User: What surface does this 93-residue minibinder cover on its target, a VCBS repeat-containing protein from Gammaproteobacteria?

Target: MKTRMVIFLLLNLGLSAQADERPTDVAATVITEAVGDLDNDGIAEKVVVLDTGLASDFGTQRAVLIYQNVGEQWRLWFYSEEGVLSSAHGGMFGDPFLGIEIERGALVINHFGGSMQKWSYVHRFRFNDGNWDLIGATIEYGLLECEYVNFDFNIVTGKAIYTDVNEACREGEIPNIESHELTIELDDIPRLDSFYPGNTELYLSDIDKMIYY

Starting binder: MITEEEKEEVISFLKELAKSTKSRRFRNMALALIRLLEDGGEPNAIRAVFEAALLLAKAGETEYAEKVIEIAERLKDEEGEDFLERAKKILKR

Here is the predicted structure of the unmutated complex.
């Protein structure tokens, strides 16, 4: 059956990078792929999001694999067990992972989850001097149909916008959008090899707010 | 009980929105509701229908929103009624 071919291809492409803690009989599954030029050399890379099959606190672990085309062969260039939330991390929504894109040389990772209170992450990574730097994060949380926060953070420039949105869902409310423009200097740039969505705490002292991105 | 035919219809409307919208917010919400309809079990799939009605109405997909409202009215979900009523307000019903 074709299922065994998919498993063999995944294992051949990334076996050595994922073998550290995995039982040998656990089958990895490709969730999605994207192809595009990520290092501006005119040759496309391939990004694969893999479900490793290894247990996590919320379902099974995911991994990000990035391949370069070298001599008409895909060679594993980067591997991280971070960057993509586990398969059941989305609460009522189950799997929070919505997919990846390659846009203007950046890898974009999308997540959505929650229950009545919902959360959404869009994270952008760029290859820079040997590292996959987080260059942007857009998060939303709250009652996304009603009253919620949008936080749009350009990590390269340090400029961020924190927006409180009230769509006046309840009787007597007046719609309101209140934005705060901030300048934030991070001590360390988050990187794809150690960045798990939603786990980075940021205190916005100018407006006395806590953000998790 | 939501039928498979009804799930597939709502999913098709959400896929069209995800394809046509210029809003990443609307696209990602549509994709999340599709996931919920496909994998969420019946109570969550029913709630996703109610939320889809509001999303489609907010996105200006009036004909799709009206069809999803009809499905939601047959299904009945007391906790989802706020989504339905807000969708109807947007459509001026």
């Amino acid at each position: 059956m074709k299922t065994r071919m998919v498993i063999f291809l995944l294992l051949n492409l990334g076996l050595s990078a994922q073998a550290d803690e995995r039982p040998t009989d656990v089958a990895a599954t490709v969730i999605t792929e994207a192809v595009g030029d990520l290092d501006n050399d005119g040759i496309a890379e391939k990004v694969v999001v893999l479900d490793t099959g290894l247990a996590s606190d919320f379902g099974t672990q995911r991994a990000v694999l990035i391949y370069q085309n070298v001599g008409e062969q895909w060679r594993l260039w980067f591997y991280s067990e971070e960057g993509v939330l586990s398969s059941a991390h989305g609460g009522m929504f189950g799997d929070p992972f919505l997919g990846i894109e390659i846009e203007r040389g950046a890898l974009v990772i999308n997540h959505f989850g929650g229950s009545m209170q919902k959360w959404s992450y869009v994270h952008r990574f760029r290859f820079n001097d040997g590292n996959w730097d987080l260059i942007g994060a857009t998060i939303e949380y709250g009652l996304l149909e009603c009253e919620y926060v949008n936080f749009d953070f350009n990590i390269v420039t340090g400029k961020a916008i924190y927006t409180d949105v009230n769509e006046a869902c309840r009787e007597g409310e007046i719609p309101n959008i209140e934005s705060h423009e901030l300048t934030i200097e991070l001590d360390d740039i988050p990187r794809l090899d150690s960045f798990y969505p939603g786990n980075t705490e940021l205190y916005l002292s100018d407006i006395d707010k806590m953000i998790y991105y | 009980m939501i039928t498979e035919e009804e799930k597939e219809e709502v999913i098709s409307f959400l896929k069209e929105l995800a394809k046509s919208t210029k809003s990443r917010r609307f696209r990602n919400m549509a994709l999340a509701l599709i996931r919920l309809l496909e994998d969420g079990g019946e109570p969550n799939a029913i709630r996703a229908v109610f939320e889809a009605a509001l999303l489609l109405a907010k996105a200006g997909e009036t004909e799709y929103a009206e069809k999803v409202i009809e499905i939601a009215e047959r299904l009945k979900d007391e906790e989802g009624e706020d989504f339905l009523e807000r969708a109807k307000k947007i459509l001026k019903r």

Model: It covers several strands and their neighbouring loops. The target offers a hydrophobic patch (M92, F93, L98, F112) and acidic groups at E101, E103, E140, E145 and E167. All structures here are computed, and each outcome comes from comparing predicted interfaces, not from measurement.

User: Suppose F83L is present. Does the binder become poorer?

Model: No, it is predicted to be about as good. Leucine rests against target E145 as phenylalanine does, so the ring seems dispensable. The starting design remains the incumbent, the best so far, which only an improvement replaces.

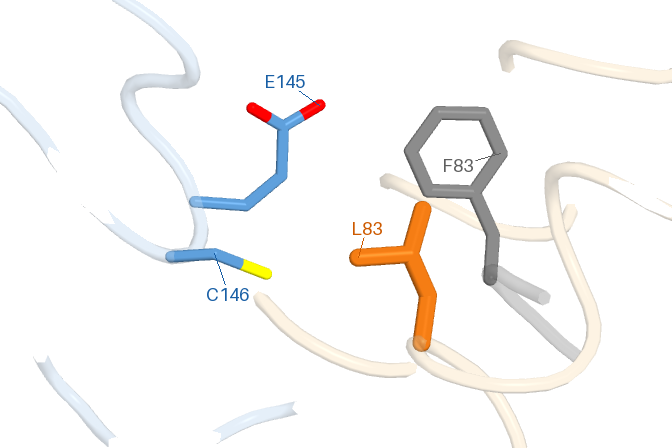
F83L beside target E145 and C146, with the old side chain gray, the new orange and target residues blue. The close-ups each come from a single predicted structure, whose polar contacts are dashed; some don't hold up in repeat predictions, and the text doesn't count them.

User: Does the N44K design bind more or less avidly?

Model: About equally, by prediction. Lysine keeps the contact with target M92 and adds a hydrogen bond to its backbone, without evident benefit.

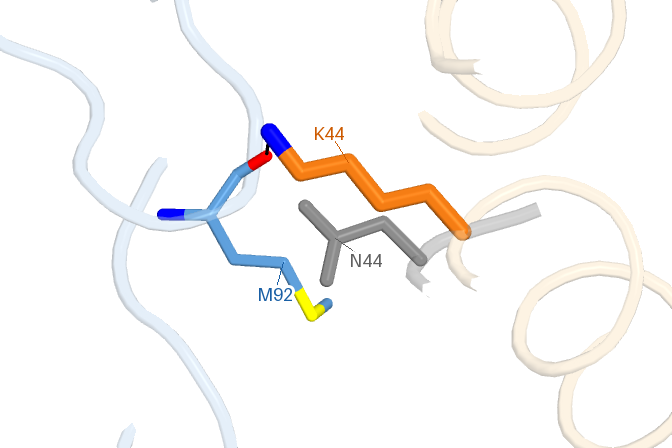
N44K beside target M92.

User: Does M29Y improve affinity?

Model: Yes, predicted affinity improves, and this becomes the incumbent. Methionine, on binder helix 2, touches target F112; tyrosine also reaches K118. The broad ring may fill this space better, though contacts shift elsewhere too, including a new salt bridge from binder R25 to target E145.

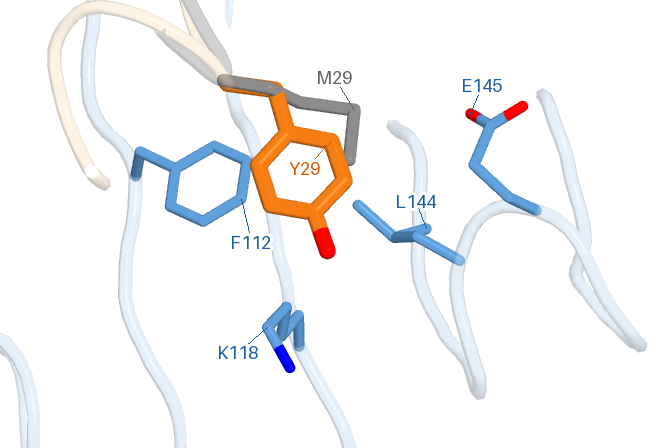
M29Y among target F112, K118, L144 and E145.

User: Predict the effect of A32N/R86N on complex formation.

Model: It is predicted to be strongly disfavoured. Binder N32 puts a polar amide where alanine meets target F93 and F112, and burying it may cost more than its new hydrogen bond to the F112 backbone repays. Binder N86 loses arginine's hydrogen bond to the target E145 backbone. Neither mutation can be blamed alone.

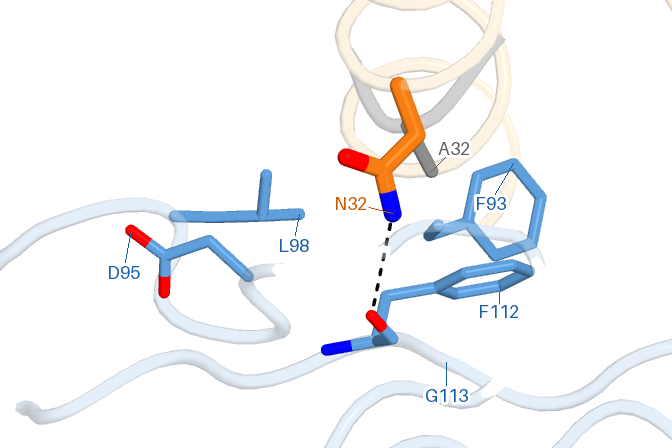
A32N near target F93, L98 and F112.

User: Suppose the incumbent carries R24E. Is it a poorer binder?

Model: Yes, it is predicted to be poorer. Arginine forms salt bridges with target E101 and E103 and a hydrogen bond with N110. Glutamate trades these for a bridge to target R124, probably a bad exchange beside two acids.

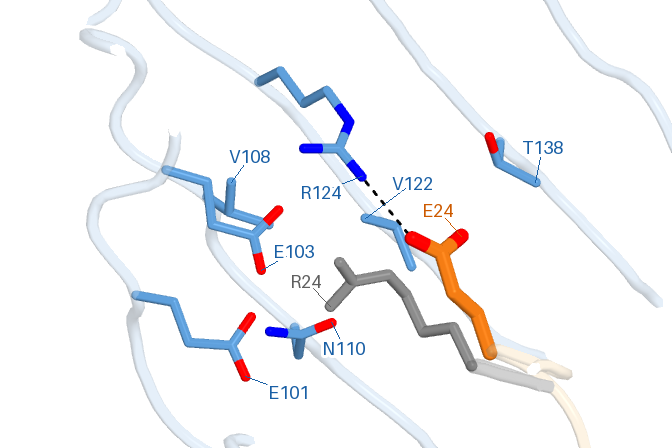
R24E among target E101, E103, N110 and R124.

User: Is binding more or less avid with N28L?

Model: About equally avid, as modelled. Leucine gives up asparagine's hydrogen bond to target N110 but lies against both L98 and N110, so packing may compensate.

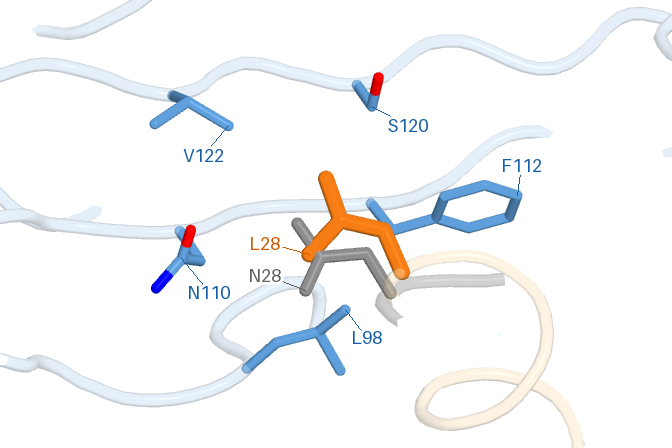
N28L near target L98, N110 and F112.

User: Does R86H raise affinity?

Model: No, predicted affinity is steady. Histidine retains the hydrogen bond to the target E145 backbone and adds contact with E167 and C169. Other contacts come and go, and the M29Y design stays the incumbent.

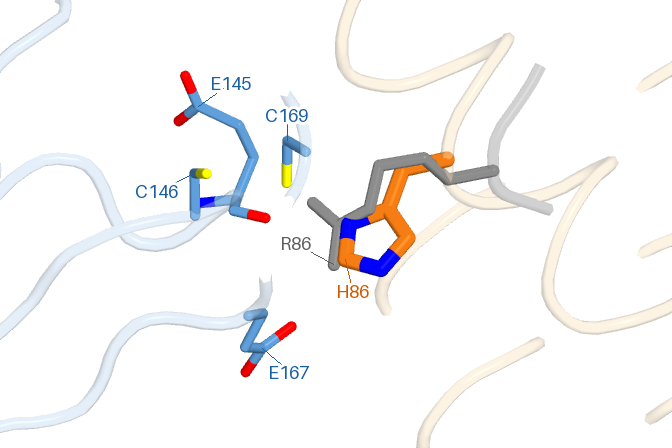
R86H near target E145, E167 and C169.

User: What does D82I do to complex formation?

Model: It is predicted to favour it. Aspartate, on binder helix 5, has no lasting target contact, whereas isoleucine nestles against target L143, C169 and R170, plausibly burying more nonpolar surface. The incumbent is now M29Y/D82I.

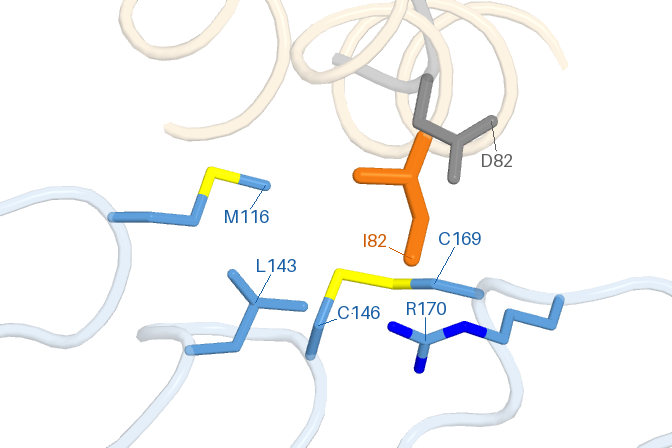
D82I near target L143, C169 and R170.

User: Suppose E51D/R86H is added. Does binding suffer?

Model: No, it is predicted to improve, and both mutations carry forward. Binder D51 keeps glutamate's salt bridge to target K118. Binder H86 replaces arginine's salt bridge to target E167 with a hydrogen bond and touches C146 as well as C169. Binder K89 also gains a hydrogen bond to the target A168 backbone. R86H alone is neutral on the previous incumbent and E51D is untested alone, so the credit cannot be divided.

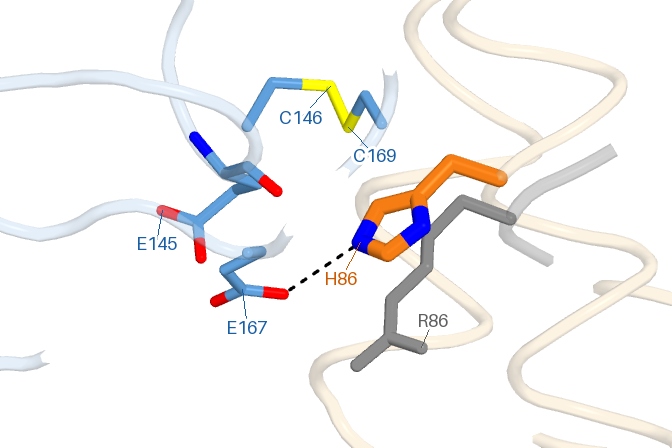
R86H among target C146, E167 and C169.

User: Does the L54F design bind more or less avidly than this incumbent?

Model: Less avidly, by prediction. Leucine touches target E145, and phenylalanine extends to C146 and C169. However, binder H86 loses its hydrogen bond to target E167, and binder Y29 and K58 lose some packing. The ring may crowd its neighbours.

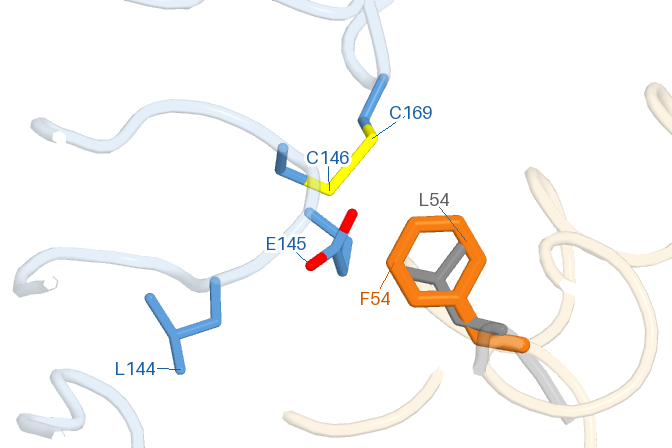
L54F near target E145, C146 and C169.

User: Is affinity better with F83E?

Model: No, computed affinity holds steady. In this incumbent, phenylalanine lies against target M116, L143 and C146, while glutamate only grazes L143. The contacts do not explain why that loss is tolerated.

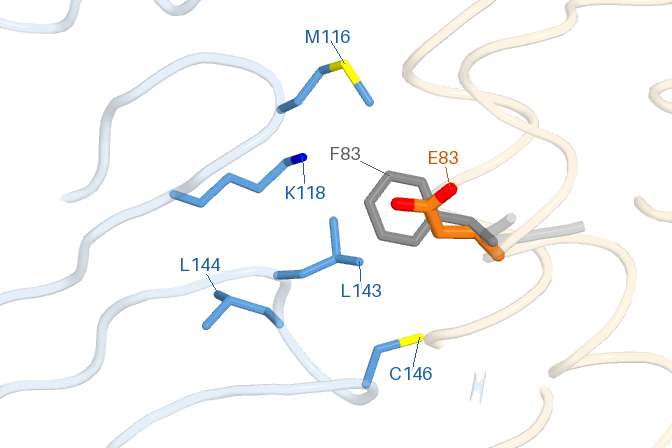
F83E near target M116, L143 and C146.

User: Predict how R35S affects complex formation.

Model: It is predicted to leave it essentially unaffected. Arginine hydrogen-bonds to the target backbone at D95 and F97; serine makes no persistent contact. Those bonds may offer little over bonds to water.

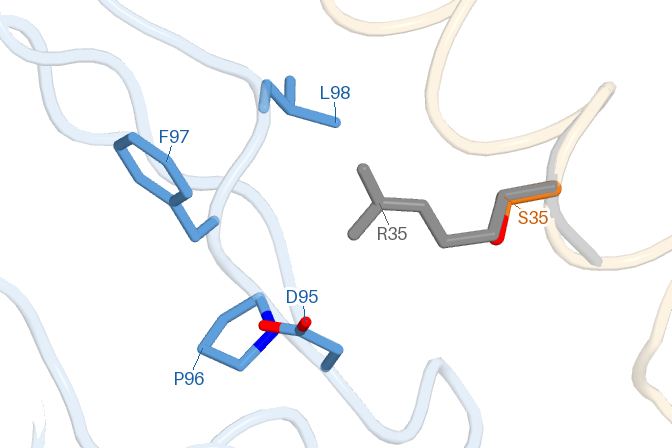
R35S near target D95 and F97.

User: Suppose N28F/Y29L is introduced. Is the binder poorer?

Model: Yes, poorer in the prediction. Binder F28 loses the hydrogen bond to target N110 while spreading onto F112, S120 and V122. Binder L29 keeps tyrosine's partners and adds target E145. Meanwhile, binder R24 loses its bonds to target E101, E103 and N110. The new ring may displace that arginine, but neither mutation is tested separately.

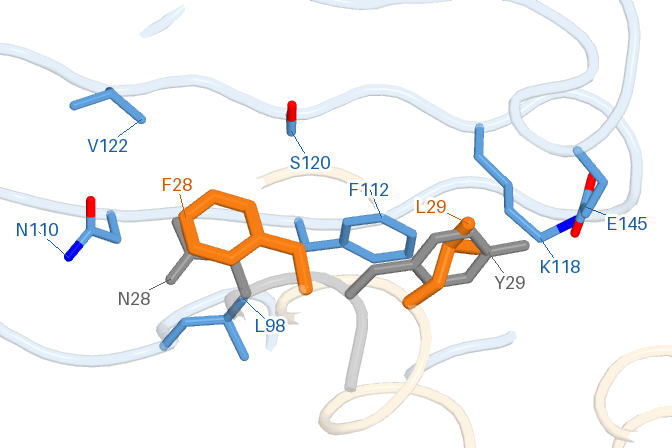
N28F/Y29L among target L98, N110, F112, K118 and V122.

User: Does L36I make binding more or less avid?

Model: Neither, as modelled. Both isomers sit against target M92 and F93, which seem to accept either shape.

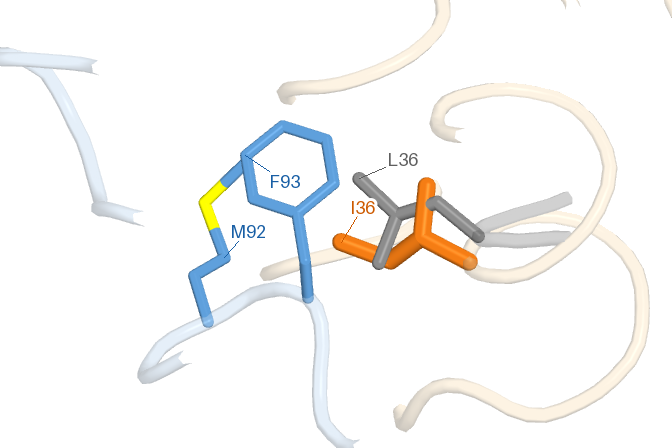
L36I beside target M92 and F93.

User: Does E79F improve affinity?

Model: No, expected affinity is steady. Glutamate leans on target M116, while phenylalanine only brushes it, so the added hydrophobic surface apparently goes unused.

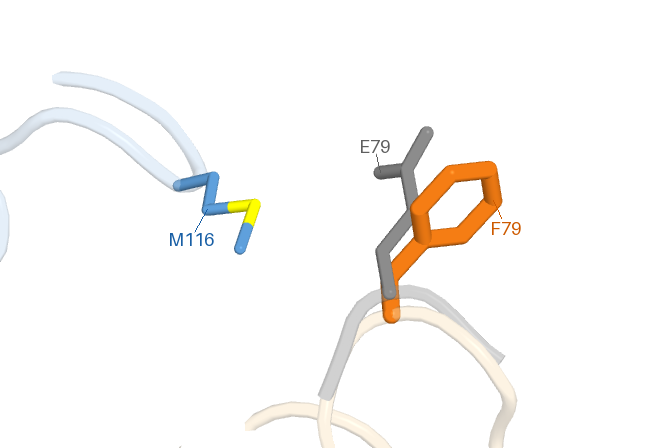
E79F beside target M116.

User: How does R24K affect complex formation?

Model: It is predicted to change little. Lysine loses the hydrogen bond to target N110 but keeps the salt bridges to E101 and E103. Alongside R24E, this suggests that positive charge matters more than arginine's shape.

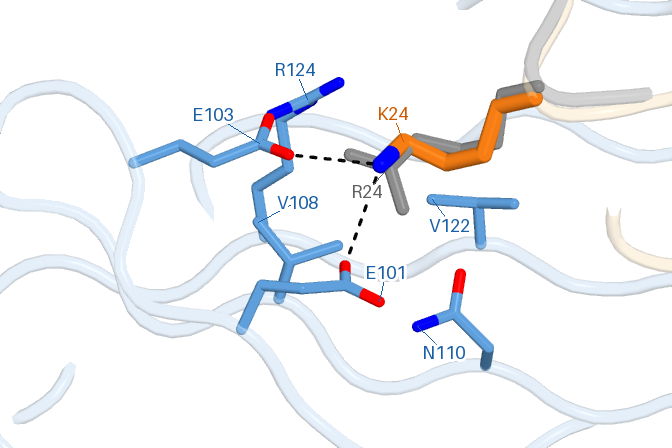
R24K among target E101, E103 and N110.

User: Which design is best overall?

Model: M29Y/E51D/D82I/R86H, which is predicted to bind far better than the start, with a confidently modelled interface.

Its sequence: MITEEEKEEVISFLKELAKSTKSRRFRNYALALIRLLEDGGEPNAIRAVFDAALLLAKAGETEYAEKVIEIAERLKDEEGEIFLEHAKKILKR

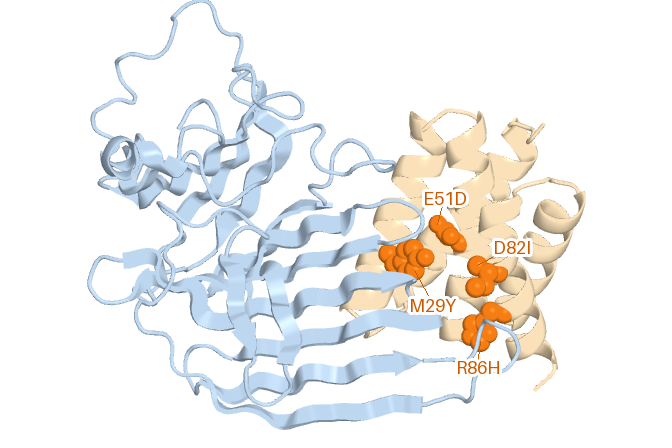
The final complex, with the target pale blue, the binder pale orange and the mutated side chains as orange spheres.

User: What does this target want from a binder?

Model: On binder helix 2, the predictions favour a positive charge at 24 facing target E101 and E103, and tyrosine at 29 against target F112 and K118. The best design also keeps a small alanine at 32 and an aliphatic side chain at 36 on the hydrophobic patch.

On helices 3 and 5, they favour leucine over phenylalanine at 54, hydrophobic isoleucine at 82 against target C169 and R170, and binder D51 and H86 together, facing target K118 and E167 respectively. Binder positions 35, 44, 79 and 83 tolerate the substitutions tried.

The predictions argue against an acid at 24 and the pairs A32N/R86N and N28F/Y29L. Extra packing appears most useful where it leaves the neighbouring salt bridges and hydrogen bonds largely intact.